Designing a helical minibinder against a Kribbella CdiI immunity protein

The site on this CdiI immunity protein domain-containing protein from Kribbella poses a problem of charge and shape. Much of it is loop, rich in acidic side chains and exposed backbone, with a few nonpolar residues alongside. A binder has to satisfy the polar groups in competition with water while fitting closely enough to bury some surface.

Target sequence: MTEEIHVSYSGEYWLKHSDAPFATFLAVVQSHLHSEADPDNFAALKRRAQSDRPDDAELQTFRSELSRLLAGDREGLPSDAIGLAADGDDWSTDDEFLLWLWQQLYPNEPVPSGQ

Starting design: SEEREMLEAIKEALLEAIEELRKIKRNGRNALRAESDKINELPEELGEEKEELKRKARERYKALKAVIDAKMAVLAQALEEVEEKLSQ

In silico complex, binder last:
Amino acid sequence: MTEEIHVSYSGEYWLKHSDAPFATFLAVVQSHLHSEADPDNFAALKRRAQSDRPDDAELQTFRSELSRLLAGDREGLPSDAIGLAADGDDWSTDDEFLLWLWQQLYPNEPVPSGQ
Amino acid sequence: SEEREMLEAIKEALLEAIEELRKIKRNGRNALRAESDKINELPEELGEEKEELKRKARERYKALKAVIDAKMAVLAQALEEVEEKLSQ
């Protein structure tokens, strides 16, 4: 007898479950873009992305997860997670937010696709 | 019908208003970030004053966001009602 266990995440799950789906992406968005975050944090995130250090493991994971999201991979991502992390609906869709974010952080690189 | 045409015009006006409110909120957040950049240009010796200026700027944005979000919620409810009537 074997039962398949489906882990279903809700709320701000990335705060307690760092290995959960897209947890690094959501944590970085929340700490840098959330309306309660220090307004200097977005400029700091842009500088981290521009430096592109291979030993910045958090940002390398963040970039990988953002790339997957833009390519259409949303496996395990609750529909409200991005909105909770960014704190609002400044954009009418998550896709518009994700595209804007890529263009801000990686303006000289093609937008990832699900090739 | 004249009623359906009026409902579709109202729907379009609501969608435009919601999008304009999103734009205002985006511009407000961008303005907050730009203001923080200006505050950071002040001399380091003014650290306490710089932090107070940032707190006030953040509170102004939070007040704007609260007003915009409340207006968007009212418009979203009106849009739901219009769409329900159009689905009949």
């Amino acid at each position: 007898m074997t039962e398949e266990i489906h882990v279903s995440y809700s709320g701000e799950y990335w705060l307690k479950h760092s290995d959960a789906p897209f947890a690094t992406f959501l944590a970085v968005v929340q700490s840098h873009l959330h309306s309660e975050a220090d307004p200097d944090n977005f400029a700091a995130l842009k500088r981290r992305a521009q430096s592109d250090r291979p030993d910045d493991a958090e940002l390398q994971t963040f970039r990988s997860e953002l790339s997957r999201l833009l390519a259409g991979d949303r496996e395990g991502l609750p529909s409200d997670a991005i909105g909770l992390a960014a704190d609002g609906d400044d954009w009418s869709t998550d896709d518009e937010f994700l595209l804007w974010l890529w263009q801000q952080l990686y303006p000289n690189e093609p937008v990832p696709s699900g090739q | 019908s004249e009623e359906r045409e009026m409902l579709e015009a109202i729907k379009e006006a609501l969608l435009e208003a919601i999008e304009e409110l999103r734009k205002i909120k985006r511009n407000g957040r961008n303005a907050l970030r730009a203001e923080s950049d200006k505050i950071n240009e002040l001399p380091e010796e003014l650290g306490e004053e710089k932090e107070e200026l940032k707190r006030k700027a953040r509170e102004r944005y939070k007040a704007l966001k609260a007003v915009i979000d409340a207006k968007m919620a009212v418009l979203a409810q009106a849009l739901e009602e219009v769409e329900e009537k159009l689905s009949q």

Every structure and binding outcome described here is a computed prediction, and none has been measured.

The starting design is an 88-residue minibinder that presents two helices. From the first, R22, K25, R26 and R29 meet the target loop around D89, D90 and W91, while L32, R33, S36 and N40 face the target's P39, D40 and F42. From the second, K54, R58, K62 and K65 reach the target's D40, E36 and D87. All substitutions are in the binder, and each variant is made from, and compared with, the best design so far.

The first variant combines K65E and D69Y on the second helix, and the thing to know is that it greatly weakens the predicted interaction. K65 originally rests against the target's S35 and forms a salt bridge with its D87, while D69 sits near the like charge of the target's D89. The variant cannot be placed reliably on the target. Putting an acid where D87 had a positive partner is a plausible cause, though the tyrosine may contribute.

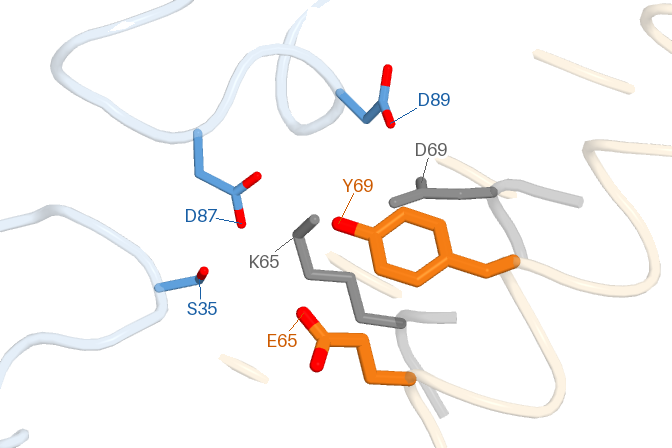
K65E and D69Y near the target's S35, D87 and D89, with old side chains in gray, new ones in orange and target residues in blue. Dashes in these pictures mark polar contacts in a single prediction; some don't hold up in repeat predictions, and the text doesn't count them.

Against the target, the variant with K25L, E59D and A76K is predicted to perform far better than the starting design. On the first helix, position 25 gives up salt bridges to the target's D89 and D90, and the leucine lies against D89. On the second, K76 supplies a new bridge to D89 where alanine made no lasting contact. Position 59 stays clear of the target. D89 thus keeps a charged partner and gains nonpolar cover, but the credit cannot be divided. All three substitutions carry forward.

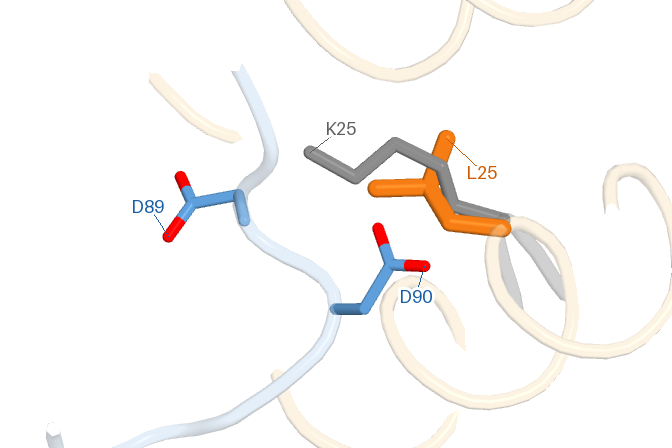
K25L beside the target's D89 and D90.

The K54R and R58S variant is expected to leave the binder less able to bind. K54 bridges to the target's D40, and R58 hydrogen-bonds to the backbone of its E36. In the variant the binder sits differently, with R54 holding no lasting contact and S58 only grazing D40. Keeping the positive charge at 54 does not preserve the bridge here, perhaps because the whole pose shifts. Neither substitution is kept.

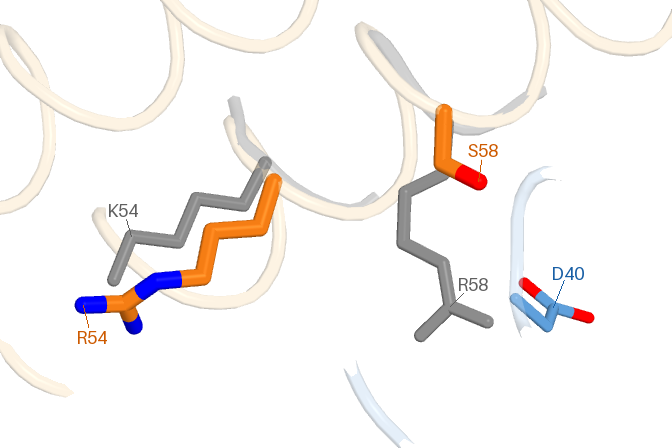
R58S and K54R near the target's D40, with the old binder laid onto the new pose.

The R26H and R58A variant brings a large loss in predicted binding and is dropped. R26 hydrogen-bonds to the backbone of the target's D90 and lies along D90 and W91, whereas the shorter histidine keeps only the W91 contact. Alanine at 58 loses touch with the target's E36. A new hydrogen bond from the binder's E19 to the target's S92 evidently does not make up for shortening both side chains.

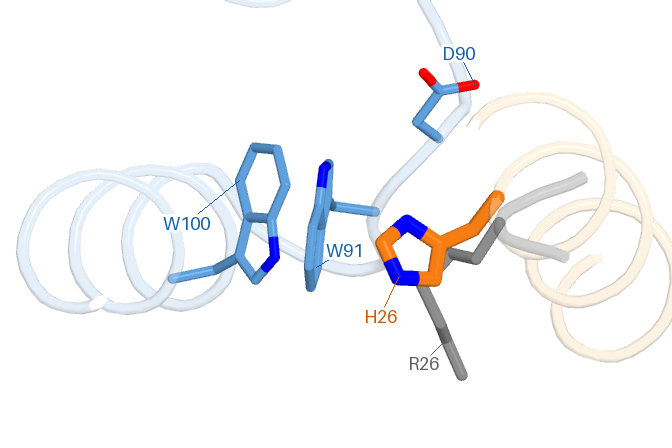
R26H with the target's D90, W91 and W100.

With R22H and K65L, modelled binding drops steeply. R22 runs along the target loop from D89 to S92 and hydrogen-bonds to the D89 backbone, while K65 engages both the side chain and backbone of the target's D87. The variant has no dependable bound arrangement. It removes a positive charge from each helix opposite the same acidic loop, and either loss could be responsible.

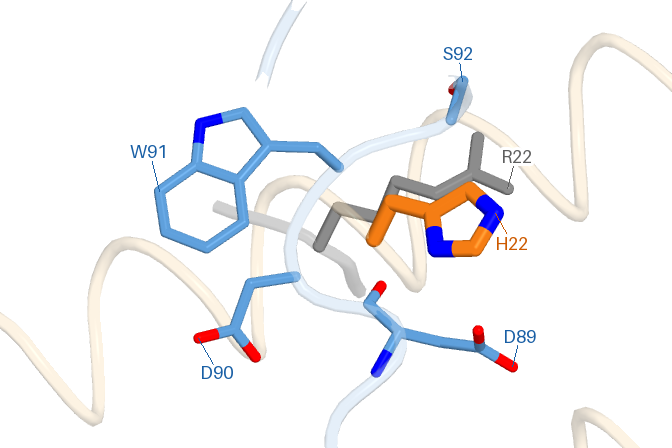
R22H beside the target's D89, D90, W91 and S92.

The thing to know about R33Y with K76F is that the pair greatly weakens the predicted interaction. The tyrosine extends its contacts from the target's F42 alone to L33, P39 and W100 as well. However, F76 merely brushes the target's D89 where lysine formed a salt bridge, and the binder's R22 and R29 lose contacts with the target's W91, S35 and D87. The disturbance along these loops may outweigh the broader aromatic contact, but the pair gives no verdict on tyrosine alone.

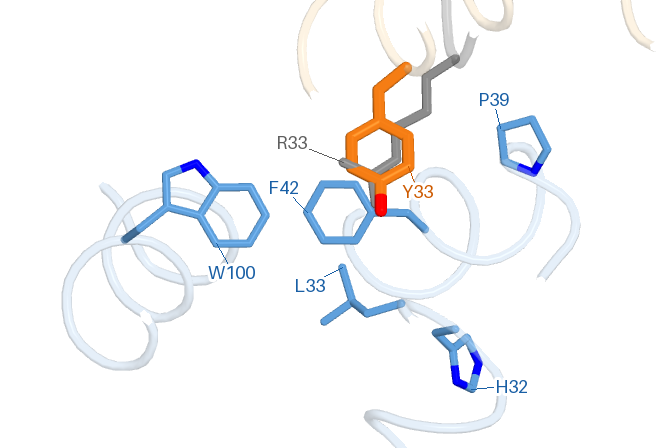
R33Y among the target's H32, L33, P39, F42 and W100.

Against the target, the N30A and R58M variant is predicted to perform better than the best design so far. Position 30 has no persistent contact before or after. Methionine at 58 gives up the hydrogen bond to the target's E36 backbone and lightly touches S35, E36, A37 and P39, so the contacts do not explain the gain. Alanine may help by favoring the helix, and methionine retains a length that serine and alanine lacked at 58. Both substitutions carry forward.

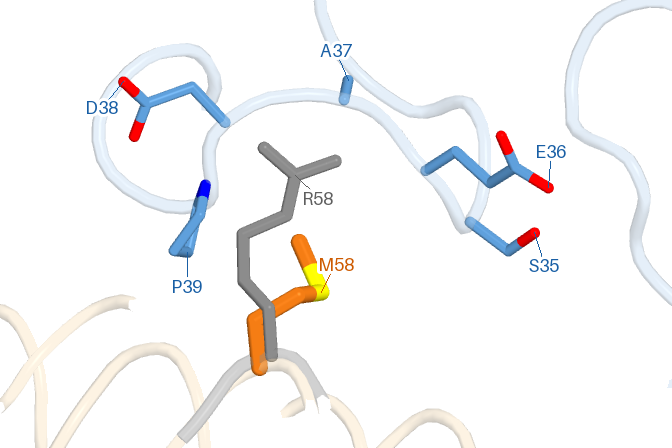
R58M near the target's S35, E36, A37, D38 and P39.

The R22E and K65S variant is expected to leave the binder far less able to bind. In the best design so far, R22 forms a salt bridge with the target's D89 and K65 with its D87. The variant reverses one charge and removes the other, and the prediction settles on no trustworthy complex. Repulsion from the acidic loop is a likely contributor.

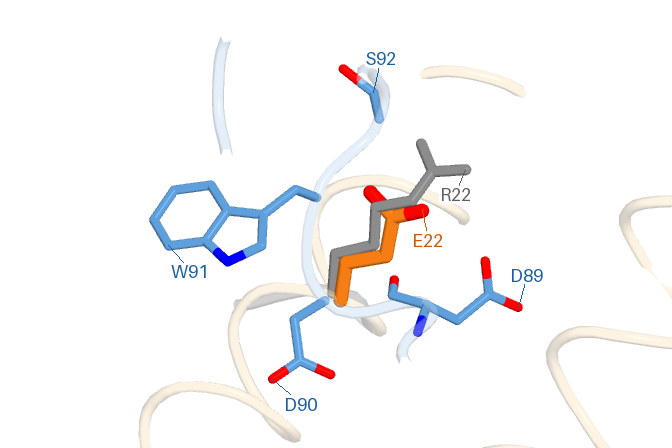
R22E by the target's D89, D90, W91 and S92, with the variant laid onto the earlier design's pose.

The L32F and K76R variant suffers a large predicted loss and is set aside. L32 ordinarily sits against the target's P39, and K76 pairs with its D89. No reliable placement survives to show what the replacements do. Since arginine keeps the charge, crowding by the larger ring at 32 is a reasonable suspicion, though unproven.

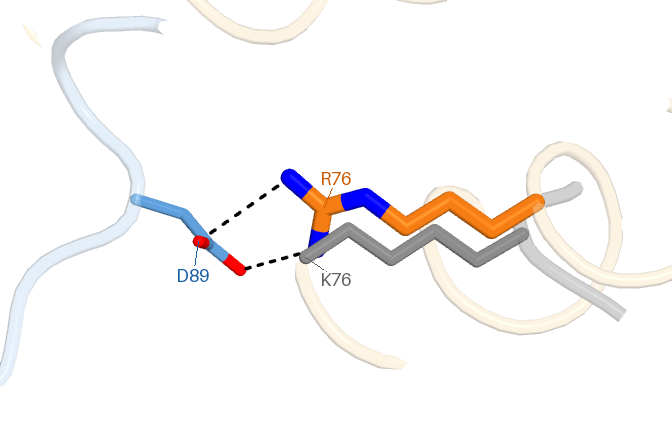
K76R near the target's D89.

With R22Y, S36N and Y61W, modelled binding falls. Y22 still lies along the target's D90, W91 and S92 but lacks arginine's bonds to D89, and the binder's K76 also loses its bridge there. N36 reproduces serine's contacts with the target's P39 and D40, while W61 hydrogen-bonds to the backbone of the target's S35, which tyrosine simply leaned on. Despite some added contacts elsewhere, leaving D89 without those partners may be the greater cost. None of the three is kept.

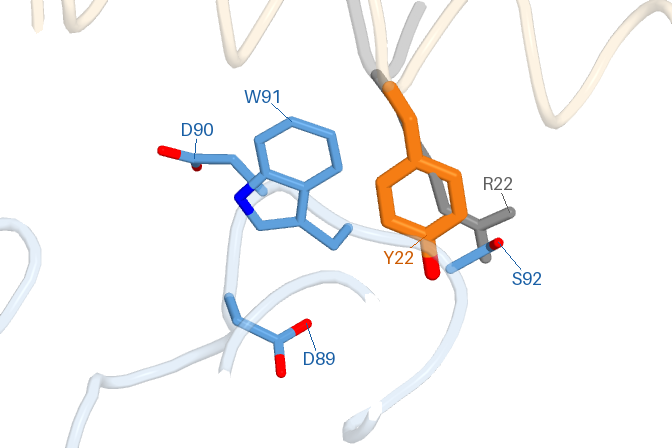
R22Y beside the target's D89, D90, W91 and S92.

The thing to know about L15E with K76A is that it leaves the predicted interaction about where it was. Position 15 stays off the interface. The bridge from 76 to the target's D89 disappears, as does L25's contact there, while the binder's K65 gains a hydrogen bond to the target's D87 backbone. The bridge therefore looks dispensable in this setting, which cautions against using it alone to explain earlier gains or losses. The best design so far stands.

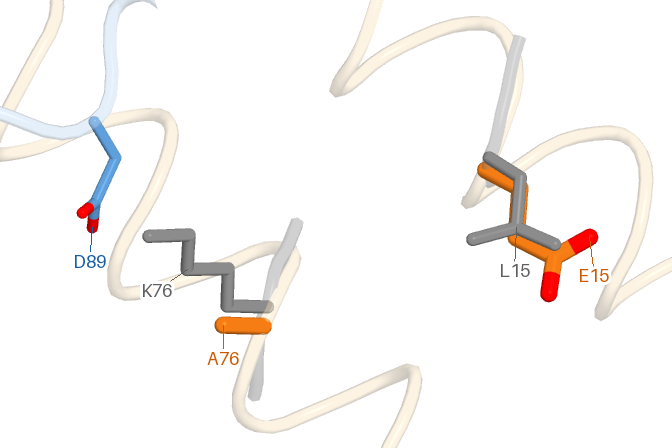
K76A and L15E, with the target's D89.

Against the target, the I24Q and R33W variant is predicted to perform better. Position 24 makes no lasting contact either way. Where R33 met only the target's F42, tryptophan spreads across L33, P39, F42 and W100, although the binder's R29 loses its bridge to the target's D90. A broad ring suits this nonpolar patch and is the likelier source of the gain. Tyrosine reached the same residues in a variant that fared much worse, so the ring's identity or the accompanying substitution must also matter. Both substitutions carry forward.

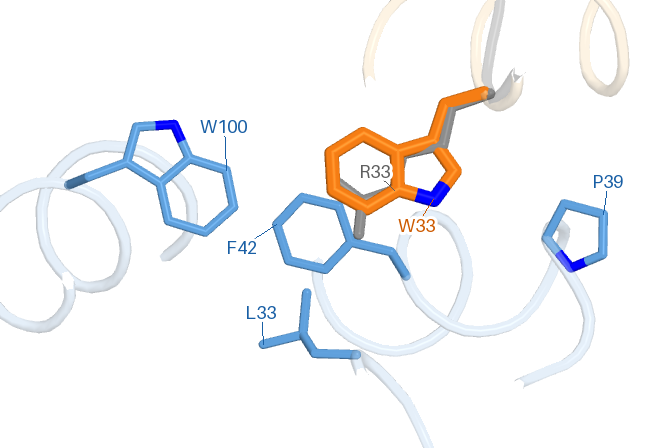
R33W among the target's L33, P39, F42 and W100.

The M58Y and K62R variant is expected to leave the binder less able to bind. Tyrosine rests on the target's E36 as methionine does, and R62 loses the faint contact that lysine had with it. The binder's R29 actually gains bonds to the target's A86 and D90. These contacts offer no clear reason for the decline, and the pair is not kept.

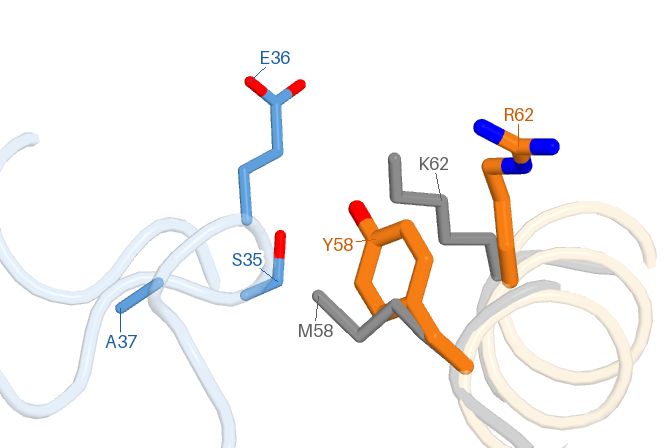
M58Y and K62R near the target's S35, E36 and A37.

The K56E and E81I variant brings no real gain or loss in predicted binding. Both positions are on the second helix and out of steady reach of the target before and after, which probably explains why even a charge reversal is tolerated. Neither is adopted.

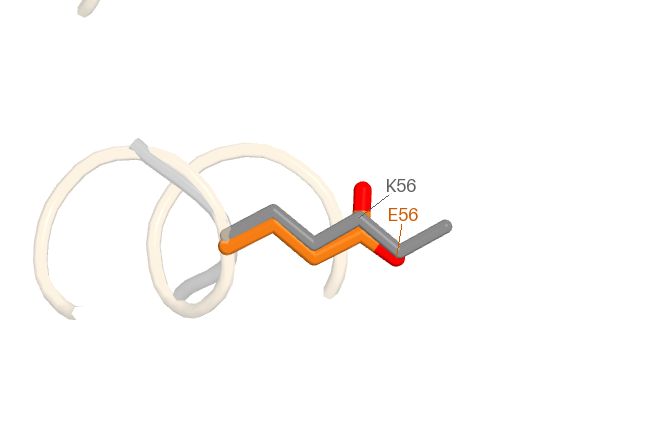
K56E, with no target residue close enough to be drawn.

With M72I and S87A, modelled binding holds about steady. Isoleucine only skims the target's D89, which methionine lies against, and the binder's position 87 remains away from the interface. The binder's K65 loses its bridge to the target's D87, while R29 gains a hydrogen bond to the target's H34 backbone. That particular bridge can apparently lapse while the lysine remains. The best design so far is unchanged.

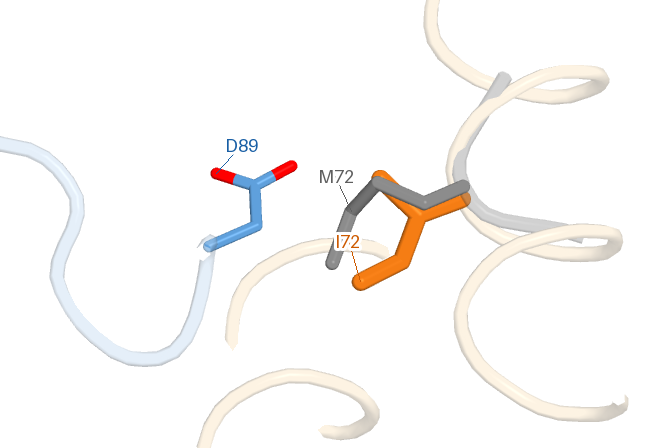
M72I beside the target's D89.

The thing to know about L32G with K62R is that it weakens the predicted interaction. R62 now forms a salt bridge and a backbone hydrogen bond with the target's E36, and the binder's R29 gains bonds to the target's A86 and D90. Glycine, however, gives up nearly all of leucine's contact with the target's P39 and tends to loosen helices. Those costs may exceed the polar gains, and the pair is dropped.

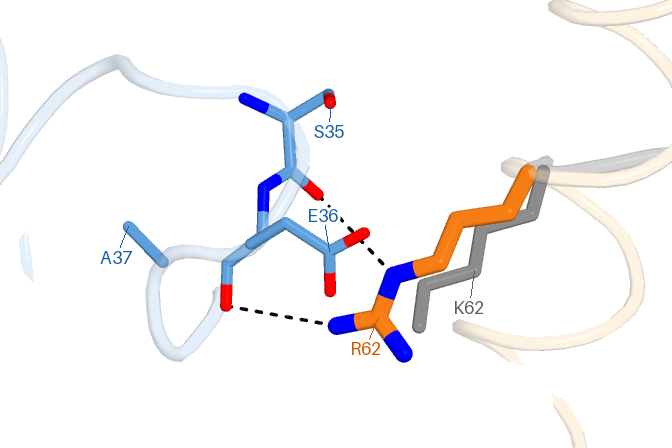
K62R near the target's S35, E36 and A37.

Against the target, the K54F and K76Q variant is predicted to perform far worse. It removes the charges that pair with the target's D40 and D89, and yields no credible bound structure. Because alanine at 76 was tolerated, suspicion falls more on phenylalanine replacing the partner of D40, though neither substitution is tested alone.

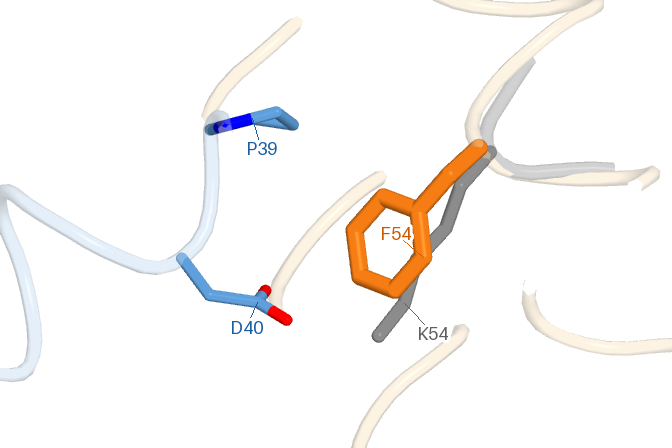
K54F near the target's P39 and D40, with the variant laid onto the earlier design's pose.

The L25A and K62R variant is expected to leave the binder about as able to bind as before. Alanine keeps only a slight touch on the target's D90, where leucine covered D89 and D90, and the binder's M72 also loses contact with D89. R62 again bridges to the target's E36. The changes may offset each other or may each matter little, and neither is adopted.

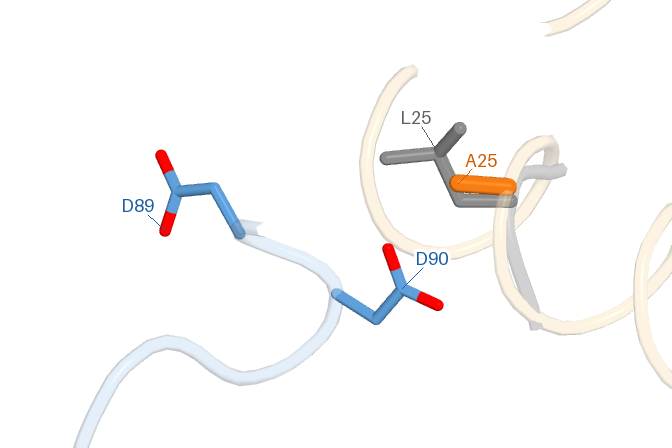
L25A beside the target's D89 and D90.

The best design overall is the one reached with I24Q and R33W, which also carries K25L, N30A, R58M, E59D and A76K. Its interface is predicted with confidence, and its computed binding is far better than that of the starting design.

Final design: SEEREMLEAIKEALLEAIEELRKQLRNGRAALWAESDKINELPEELGEEKEELKRKAMDRYKALKAVIDAKMAVLKQALEEVEEKLSQ

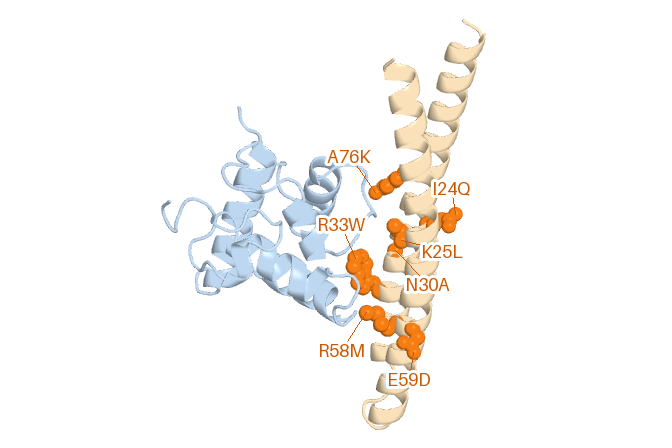
The whole final complex, with the target in pale blue, the binder in pale orange and side chains that differ from the start as orange spheres.

The predictions favor long, positive side chains facing the target's acidic residues: R22 and R26 along the loop from D89 to S92, K65 by D87, and K54 by D40. Every variant replacing one of these fares worse, although always with other substitutions present. The binder's R29 reaches the target's backbone, and S36 and N40 hydrogen-bond to its D40, but their individual worth is untested. For the nonpolar patch of the target's L33, P39, F42 and W100, the favored arrangement is tryptophan at binder position 33, with leucine at 32 against P39. Methionine at 58 suits the E36 loop, while L25, M72 and K76 around D89 appear more negotiable.

The predictions argue against acids at binder positions 22 and 65, shortened side chains at 26 and 58, and either glycine or a bulky ring at 32. Extra salt bridges are no guarantee of improvement, since no variant with arginine at 62 comes out ahead, even when it pairs with the target's E36.